# Mutating a nanobody against a bacterial HxlR-type protein

A helical aspartate, with an arginine one turn away, marks one end of this site on a bacterial HTH hxlR-type domain-containing protein. From there the surface runs along an exposed β-strand edge and its neighbouring loops.

Target sequence: MLERISDKWTLLVVRALGNGPLRFNALKREVGGVSQKMLASTLRGLEENGFVLRTVTQDMPPMVEYALTDLGRDFGNPVQTFADWVIRNSERIEASRAAYAERRSVR

Starting nanobody (VHH): QLQLVESGGGLVQAGGSMRLSCAASGSGKTYYSGWHRQAPGKQRELVAAINDGGTNYDDSVKGRFTISRDNTKNTVYLQMNSLKVEDTAVYYCARIVLSPKENLNYWGQGTQVTVSS

In silico complex, binder last:
């Protein structure tokens, strides 16, 4: 279960949908750096796991929008908490990465 | 099939209050009702949502806006207090109806809210 719901694209898509339903291309822009194929696969998995609804608007022509379910919105809370921790500790992480890189570059 | 009609928008001074209404005509069991807004040149954003599990608000409006519904009138409301100039936008109501074939997403035509300083 964790493997399916903790991958990078799943987390980013859930965060992006936190501001309401989005069409595929708008979601792709909001997430950034994701291929169309990967986004489609991620959305299918989110739908299968009950986090996302695929909906059809009543526009002319009709448009597909993706929205969080109640479960998907509840999942967004721990996702945001994780992101906040990473931001708060980023300097410590970067210092460790720099120190490691210096050790590896000797010789 | 649902039709959604927003009303209650207009011009208001900063610090003022306004209530938006979204009346639905037609049938269908509603899974989700929400208010969204779109300022010029910006993406449409969620303002508030209500379903059987409760309410949800964007951080920028918490404590100032309240979403509610009256099932006997098939109407959803957005009470907006302590309005700010940055609340100026077209406000849209939306509903999602679950069905066996596909989930349907209905949007209203929008109502303008203008907050003057």
């Amino acid at each position: 279960m964790l493997e399916r719901i903790s991958d990078k694209w799943t987390l980013l898509v859930v965060r992006a949908l936190g501001n309401g339903p989005l069409r595929f291309n708008a979601l792709k822009r909001e997430v950034g750096g994701v291929s169309q194929k990967m986004l489609a696969s991620t959305l299918r998995g989110l739908e299968e796991n009950g986090f996302v609804l695929r909906t059809v608007t009543q526009d002319m022509p009709p448009m597909v929008e993706y929205a969080l379910t109640d479960l998907g919105r509840d999942f967004g809370n721990p996702v945001q908490t994780f992101a906040d921790w990473v931001i708060r500790n980023s300097e410590r992480i970067e210092a460790s990465r720099a120190a490691y890189a210096e050790r590896r570059s000797v010789r | 099939q649902l039709q959604l009609v927003e009303s209650g928008g207009g011009l208001v001074q900063a610090g003022g209050s306004m209530r938006l209404s979204c009346a639905a005509s037609g049938s269908g069991k509603t899974y989700y009702s929400g208010w969204h807004r779109q300022a010029p040149g910006k993406q449409r954003e969620l303002v508030a949502a209500i379903n059987d599990g409760g309410t949800n608000y964007d951080d920028s409006v918490k404590g100032r806006f309240t979403i509610s519904r009256d099932n006997t009138k098939n109407t959803v409301y957005l009470q907006m207090n302590s309005l700010k100039v940055e609340d100026t936008a077209v406000y849209y109501c939306a509903r999602i109806v679950l069905s066996p074939k596909e989930n349907l997403n209905y949007w209203g035509q929008g109502t303008q809210v203008t907050v003057s300083s």

All structures and outcomes here are computed predictions, plausible but not measured. Numbering is sequential along each chain, with no antibody scheme applied.

At the start, binder Tyr31 (CDR1) and Asn51 (CDR2) meet that aspartate, target Asp70, while binder Asn56 rests against target Arg73. CDR3 follows the target from Leu53 to Gln58, and the framework reaches target Asn19 and Glu65. Every mutation is in the binder, and each variant is built on and compared with the best design so far, called the reference.

## 1. Asn51Phe

With Asn51Phe, predicted affinity improves. The CDR2 asparagine hydrogen-bonds to target Asp70, whereas phenylalanine lies against both Thr69 and Asp70. Covering that surface is probably worth more than a hydrogen bond that competes with water. Phe51 is carried forward.

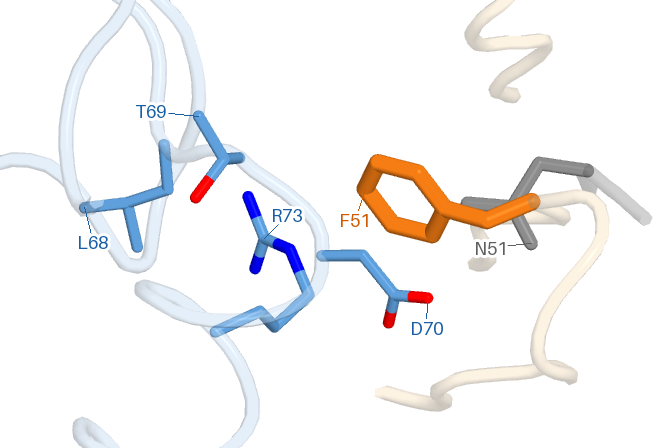
Asn51Phe beside target Thr69 and Asp70, with the old side chain gray, the new one orange and target residues blue. Here and below, any dashes link polar atoms that lie close in one sampled model; the text follows the consensus of the predictions, so the two can differ.

## 2. Tyr31Leu/Gly53Ile

Tyr31Leu/Gly53Ile likely makes a much looser binder, and no reliable complex is predicted. In the reference, Tyr31 covers target Leu53 and Thr69 and hydrogen-bonds to the Asp70 backbone, a bond leucine's side chain cannot make. Isoleucine might also crowd CDR2 where Gly53 grazes target Asp70. Either could be responsible.

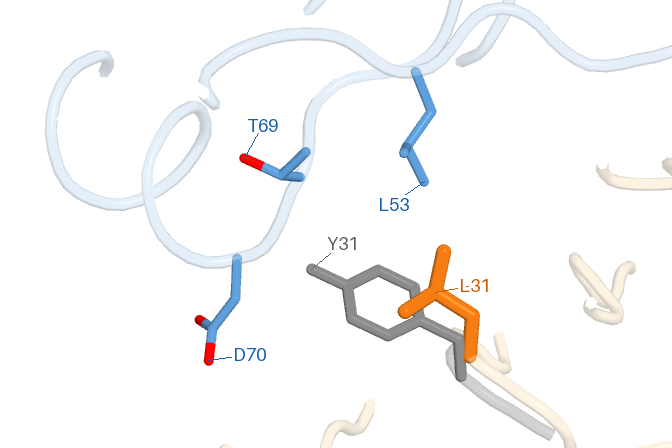
Tyr31Leu laid onto the reference pose, near target Leu53, Thr69 and Asp70.

## 3. Tyr31Asp/Asn103Ser

Under Tyr31Asp/Asn103Ser, computed affinity drops sharply, leaving the binding mode uncertain. Aspartate replaces the CDR1 ring with a negative charge near target Asp70. In CDR3, serine may be too short to copy Asn103, which bonds to the backbone of target Arg54 and leans on Thr55. The two effects cannot be separated.

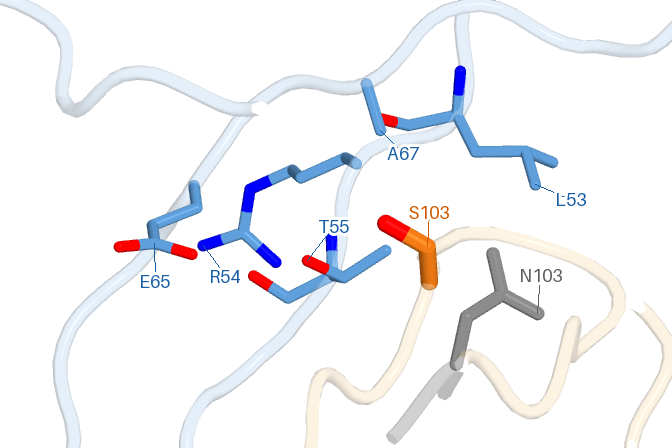
Asn103Ser superimposed on the reference pose, beside target Arg54 and Thr55.

## 4. Phe51Lys

The predicted effect of Phe51Lys is unfavorable for binding. A positive charge near target Asp70 sounds attractive, but the modelled lysine only rests against it, forming no salt bridge and losing the contact with target Thr69. A broad ring seems to suit this spot better than a flexible cation.

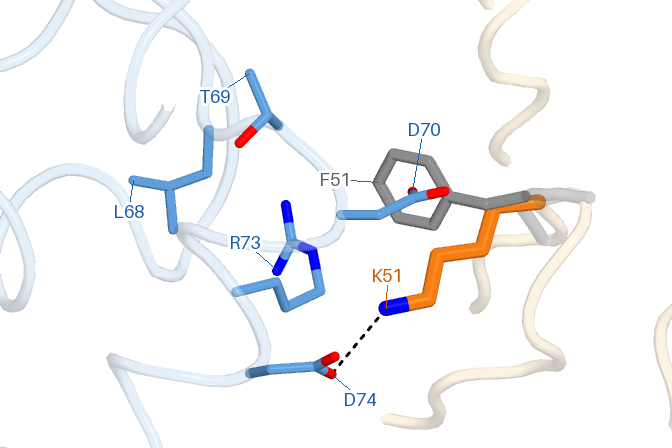
Phe51Lys with target Thr69, Asp70 and Arg73.

## 5. Leu98Glu/Glu102Gly

The Leu98Glu/Glu102Gly variant is expected to lose much of its affinity, and it cannot be placed with confidence. In the reference CDR3, Leu98 meets target Leu53 and Glu102 meets target Val56. A carboxylate is a poor partner for leucine, while glycine removes a side chain and may loosen the loop, so both could contribute.

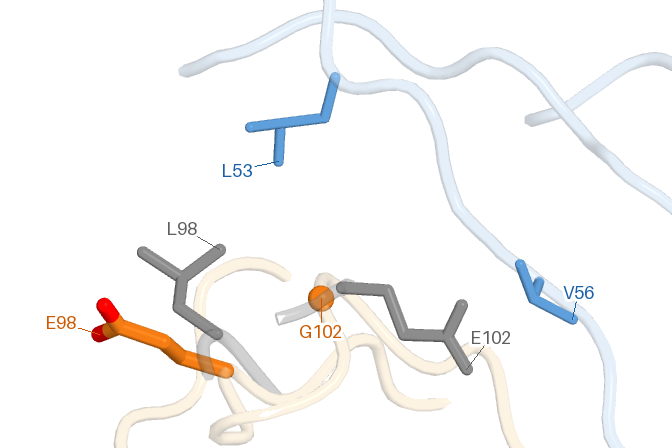
Leu98Glu/Glu102Gly with target Leu53 and Val56.

## 6. Asn56Tyr/Ile96Asn

Asn56Tyr/Ile96Asn probably leaves the nanobody binding far less tightly, with no dependable pose to inspect. In the reference, Asn56 touches target Arg73, and Ile96 in CDR3 sits against target Thr55. Making that isoleucine polar could spoil its packing, but this pair says little about either mutation alone.

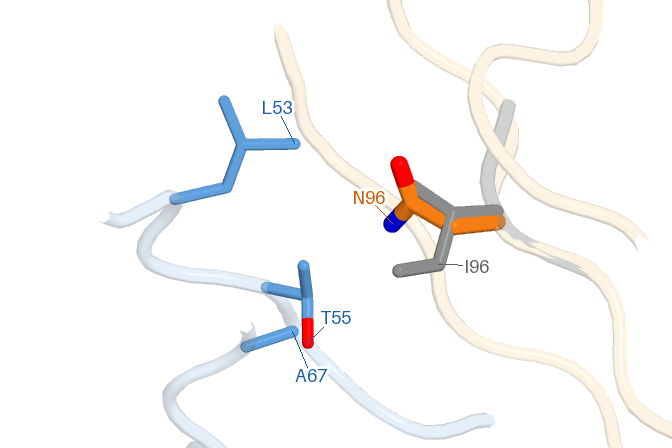
Ile96Asn laid onto the reference pose, near target Leu53, Thr55 and Ala67.

## 7. Tyr31Ile

With Tyr31Ile, predicted affinity worsens. Isoleucine keeps the contact with target Leu53 but gives up Thr69 and the bond to the Asp70 backbone, and binder Leu98 comes away from target Leu53. New backbone hydrogen bonds from binder Asp52 and Gly53 to target Asp70 do not compensate. Hydrophobicity alone appears insufficient at position 31.

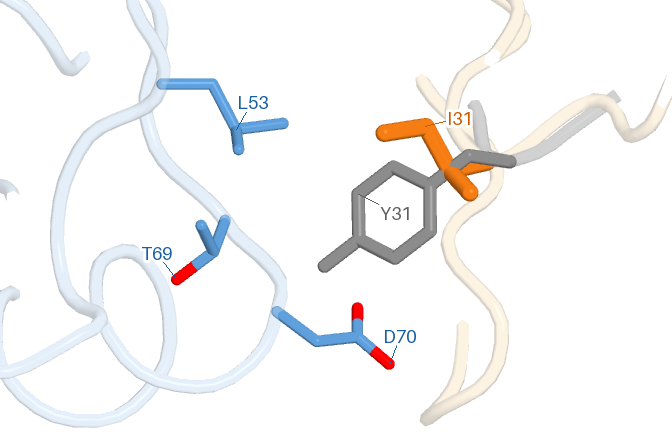
Tyr31Ile beside target Leu53, Thr69 and Asp70.

## 8. Asn103Tyr/Asn105Met

Asn103Tyr/Asn105Met likely makes the binder neither much tighter nor much looser. The asparagines' side-chain hydrogen bonds to target Thr55, Glu65 and the Arg54 backbone disappear, as does binder Leu98's contact with target Leu53. In exchange, Tyr103 reaches target Leu53 and Met105 reaches target Pro21.

Both positions keep their backbone pairing with target Val56. With that intact, new packing may roughly offset the lost bonds. The reference stays unchanged.

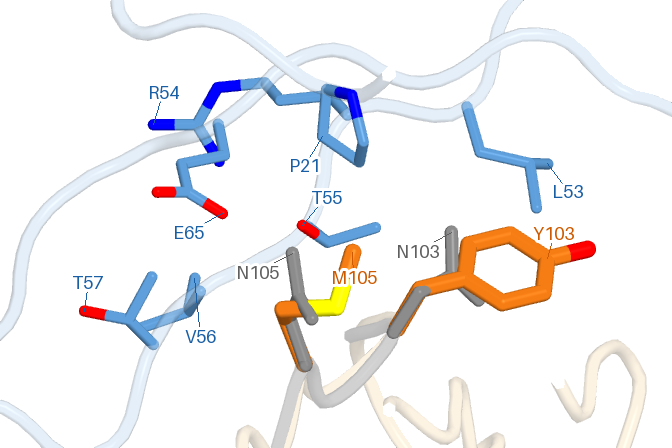
Asn103Tyr/Asn105Met with target Pro21, Glu65 and the strand from Leu53 to Thr57.

## 9. Leu98Ile

Under Leu98Ile, modelled affinity moves downward. Both isomers touch target Leu53, so the contacts do not explain the loss. Isoleucine branches closer to the backbone, which might alter the fit or the shape of CDR3.

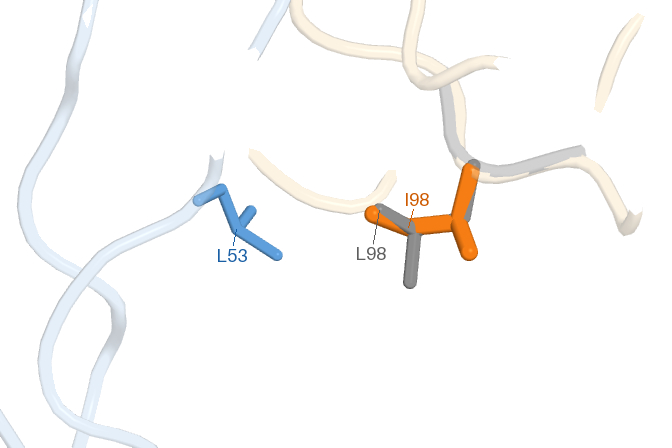
Leu98Ile beside target Leu53.

## 10. Phe51Ser/Leu104Phe/Tyr106Leu

The computed effect of Phe51Ser/Leu104Phe/Tyr106Leu is unfavorable. Serine trades the ring's packing for a hydrogen bond to target Asp70, much like the starting asparagine. In CDR3, Phe104 only skims the target, and Leu106 still meets target Gln58.

Binder Glu102 gains a salt bridge to target Arg54, but binder Asn105 loses its bond to target Thr55 and its contact with Thr57. The net loss cannot be assigned to one mutation.

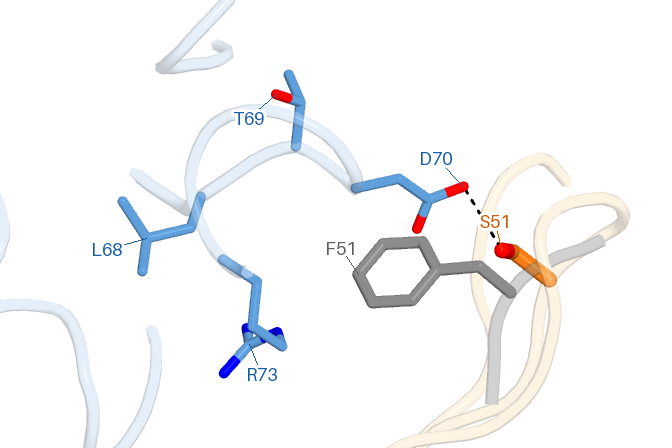
Phe51Ser with target Leu68, Thr69, Asp70 and Arg73.

## 11. Tyr31His/Gly53Asn/Asn56Leu

The Tyr31His/Gly53Asn/Asn56Leu variant is predicted to lose a great deal of affinity. His31 bonds to the target backbone at Leu68 instead of Asp70. Asn53 bonds to target Asp70, Arg73 and Asp74, and Leu56 shifts to target Gly18 and Asn19.

Meanwhile, binder Phe51 loses its packing, binder Leu46 loses its backbone bond to target Asn19, and binder Asp52 approaches the like-charged target Asp70. The added contacts apparently come at the expense of more valuable ones.

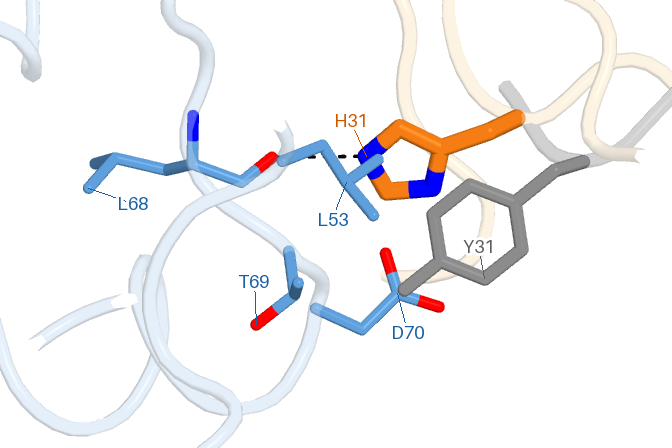
Tyr31His beside target Leu53, Leu68, Thr69 and Asp70.

## 12. Asn105Asp

Asn105Asp probably leaves binding far weaker, and no trustworthy complex is predicted. Asn105 hydrogen-bonds to target Thr55 and Glu65. Aspartate has nearly the same shape, but it lacks the amide donor and would face that glutamate with a negative charge. Repulsion is the likely cause.

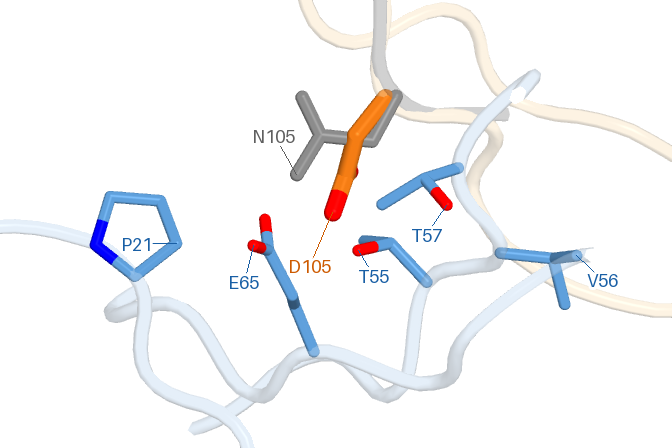
Asn105Asp superimposed on the reference pose, near target Thr55, Thr57 and Glu65.

## 13. Tyr106Leu

With Tyr106Leu alone, predicted affinity worsens greatly. Leucine still lies against target Gln58, though binder Phe51 loses touch with target Thr69. These changes hardly explain so large a drop. Variant 10 includes the same mutation and suffers less, so its cost seems to depend on context.

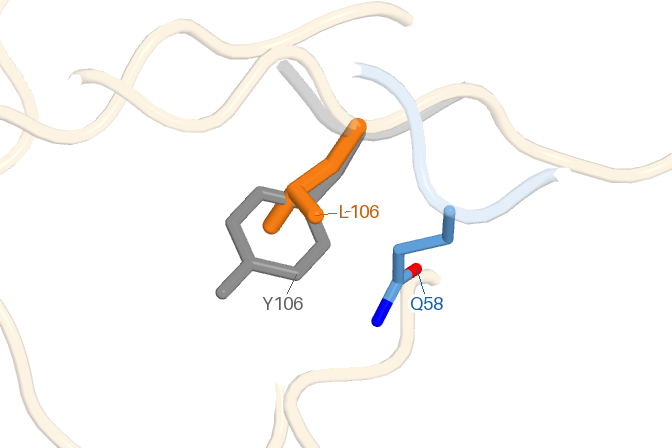
Tyr106Leu beside target Gln58.

## 14. Tyr31Phe/Phe51Val

Tyr31Phe/Phe51Val likely makes a far looser binder, whose modelled placement is unreliable. Phenylalanine lacks the hydroxyl that tyrosine can offer the backbone of target Asp70, and valine has less reach than Phe51 toward target Thr69. Both act on the same patch, so their costs may compound.

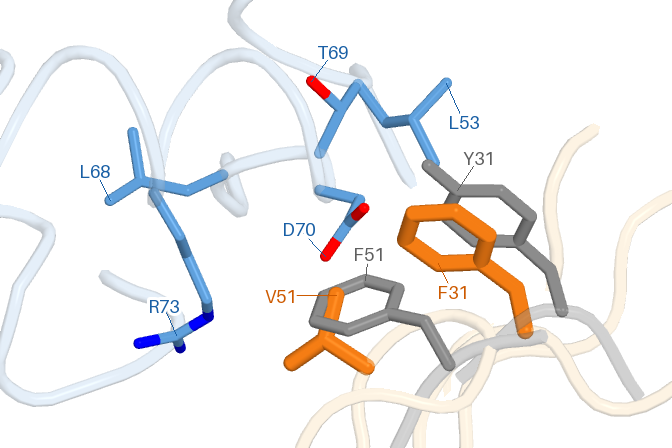
Tyr31Phe/Phe51Val with target Leu53, Thr69 and Asp70.

## 15. Gly53Arg/Asn56Asp/Asn105Gly

Under Gly53Arg/Asn56Asp/Asn105Gly, computed affinity moves upward. Asp56 forms a salt bridge with target Arg73, while Arg53 only brushes target Asp70. Gly105 gives up the asparagine's side-chain contacts but pairs with the backbone of target Val56 and Gln58. Binder Tyr31 also gains a hydrogen bond to target Asp70.

The salt bridge is a plausible contributor, though it is not tested alone. All three mutations enter the reference.

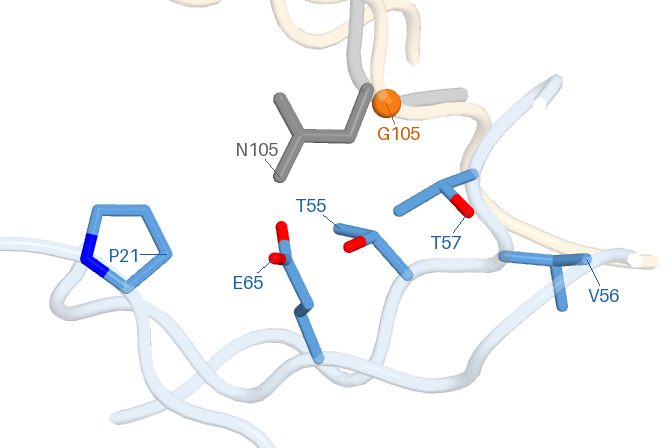
Asn105Gly beside target Thr55, Val56, Thr57 and Glu65.

## 16. Tyr31Lys/Tyr106Gln

The predicted effect of Tyr31Lys/Tyr106Gln is strongly unfavorable, and no convincing pose emerges. Tyr31 engages target Leu53, Thr69 and Asp70 in the reference, and Tyr106 rests on target Gln58. Flexible polar side chains presumably replace these rings poorly, although each one's share is unknown.

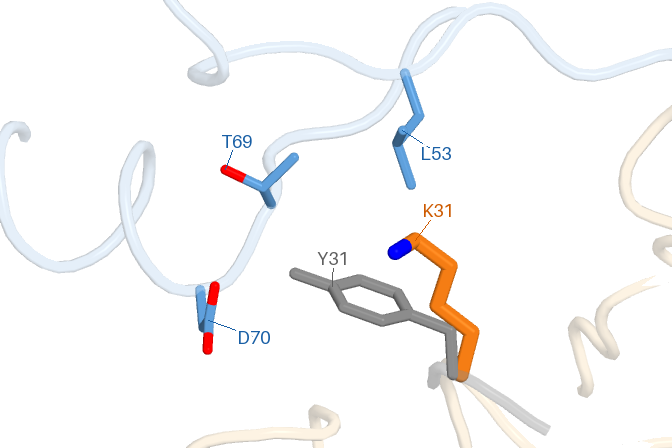
Tyr31Lys laid onto the reference pose, near target Leu53, Thr69 and Asp70.

## 17. Asp56Tyr/Gly105Ala

The Asp56Tyr/Gly105Ala variant is expected to gain affinity. Tyr56 replaces the salt bridge with packing against target Arg73, and aromatic rings often pair well with arginine. Ala105 keeps the backbone bond to target Val56, loses the one to Gln58 and adds contact with Thr57. Binder Leu46 stops packing against target Asn19 but keeps its backbone bond.

Both mutations are carried forward. Tyr56 also appears in variant 6, which suggests Ile96Asn is the problem there, although the backgrounds differ.

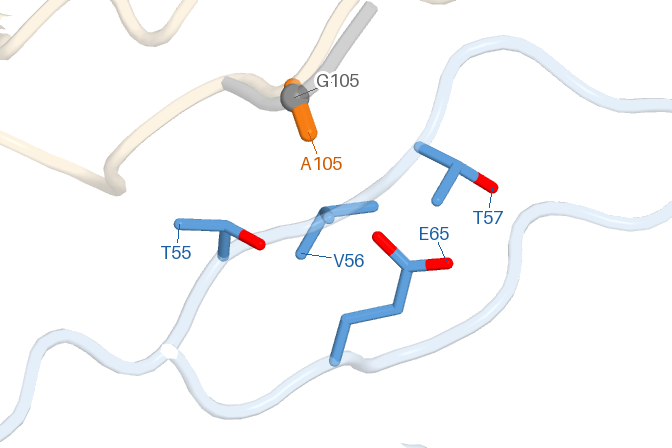
Gly105Ala with target Thr55, Val56, Thr57 and Glu65.

## 18. Phe51His/Arg53Tyr/Asn103His

Phe51His/Arg53Tyr/Asn103His probably leaves the nanobody binding much less tightly, with no credible modelled complex. His51 offers a more polar ring to target Thr69, Tyr53 adds rigid bulk near target Asp70, and His103 may miss the bond to the backbone of target Arg54. Position 103 accepts a ring in variant 8, so size alone there is an unlikely explanation.

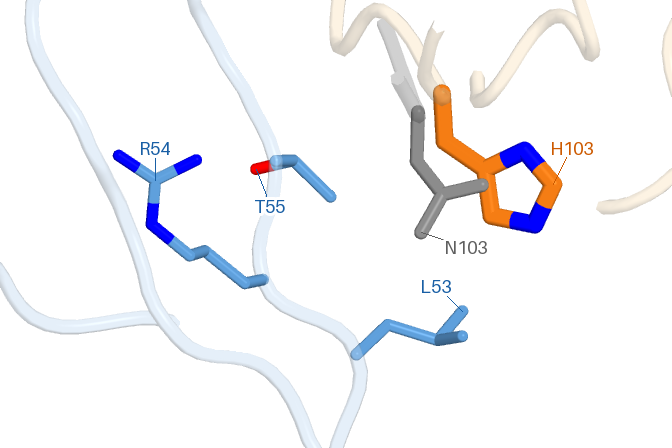
Asn103His superimposed on the reference pose, beside target Leu53, Arg54 and Thr55.

## 19. Tyr56Asn

With Tyr56Asn, predicted affinity worsens. Both residues touch target Arg73, but the ring probably covers more of it and may add a cation–π interaction. This isolates an advantage of tyrosine over the starting asparagine, and Tyr56 stays.

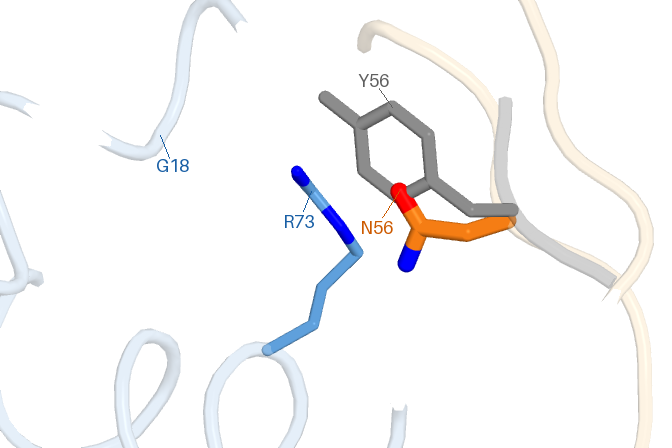
Tyr56Asn with target Gly18 and Arg73.

## The resulting design

Variant 17 is the best overall, carrying Asn51Phe/Gly53Arg/Asn56Tyr/Asn105Ala relative to the start. Its predicted binding is far better than the starting design's, and its interface is modelled with confidence.

Final sequence: QLQLVESGGGLVQAGGSMRLSCAASGSGKTYYSGWHRQAPGKQRELVAAIFDRGTYYDDSVKGRFTISRDNTKNTVYLQMNSLKVEDTAVYYCARIVLSPKENLAYWGQGTQVTVSS

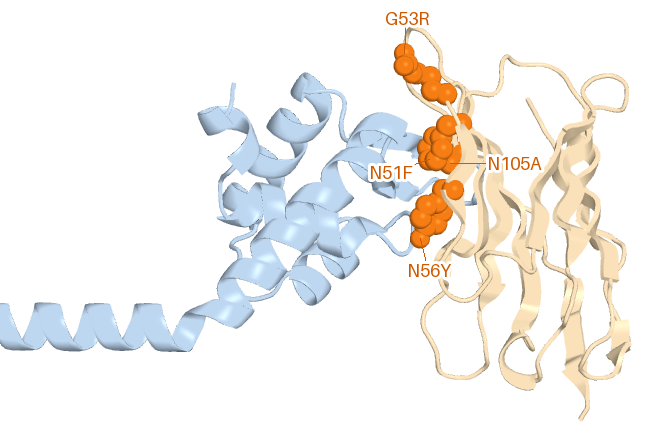
The whole final complex, with the target pale blue, the binder pale orange and side chains that differ from the start as orange spheres.

## What this target wants from a binder

Around target Thr69, Asp70 and Arg73, the predictions favor aromatic side chains. Binder Tyr31 combines packing with hydrogen bonds to target Asp70, and every variant that replaces it fares worse. Phe51 is preferred over asparagine or lysine, and Tyr56 over asparagine. Binder Arg53 makes little contact and has no demonstrated benefit of its own.

Along the strand, they favor backbone pairing of binder positions 103 and 105 with target Val56, supported by Ile96 on target Thr55, Leu98 on target Leu53 and Tyr106 on target Gln58. Position 105 accepts several neutral residues in combination with other mutations, with alanine in the best design. Framework Leu46 and Trp107 add hydrogen bonds to target Asn19 and Glu65, respectively.

The predictions argue against an acid facing target Glu65, against trading ring packing for small polar contacts, and against assuming that a conservative swap such as Leu98Ile is harmless.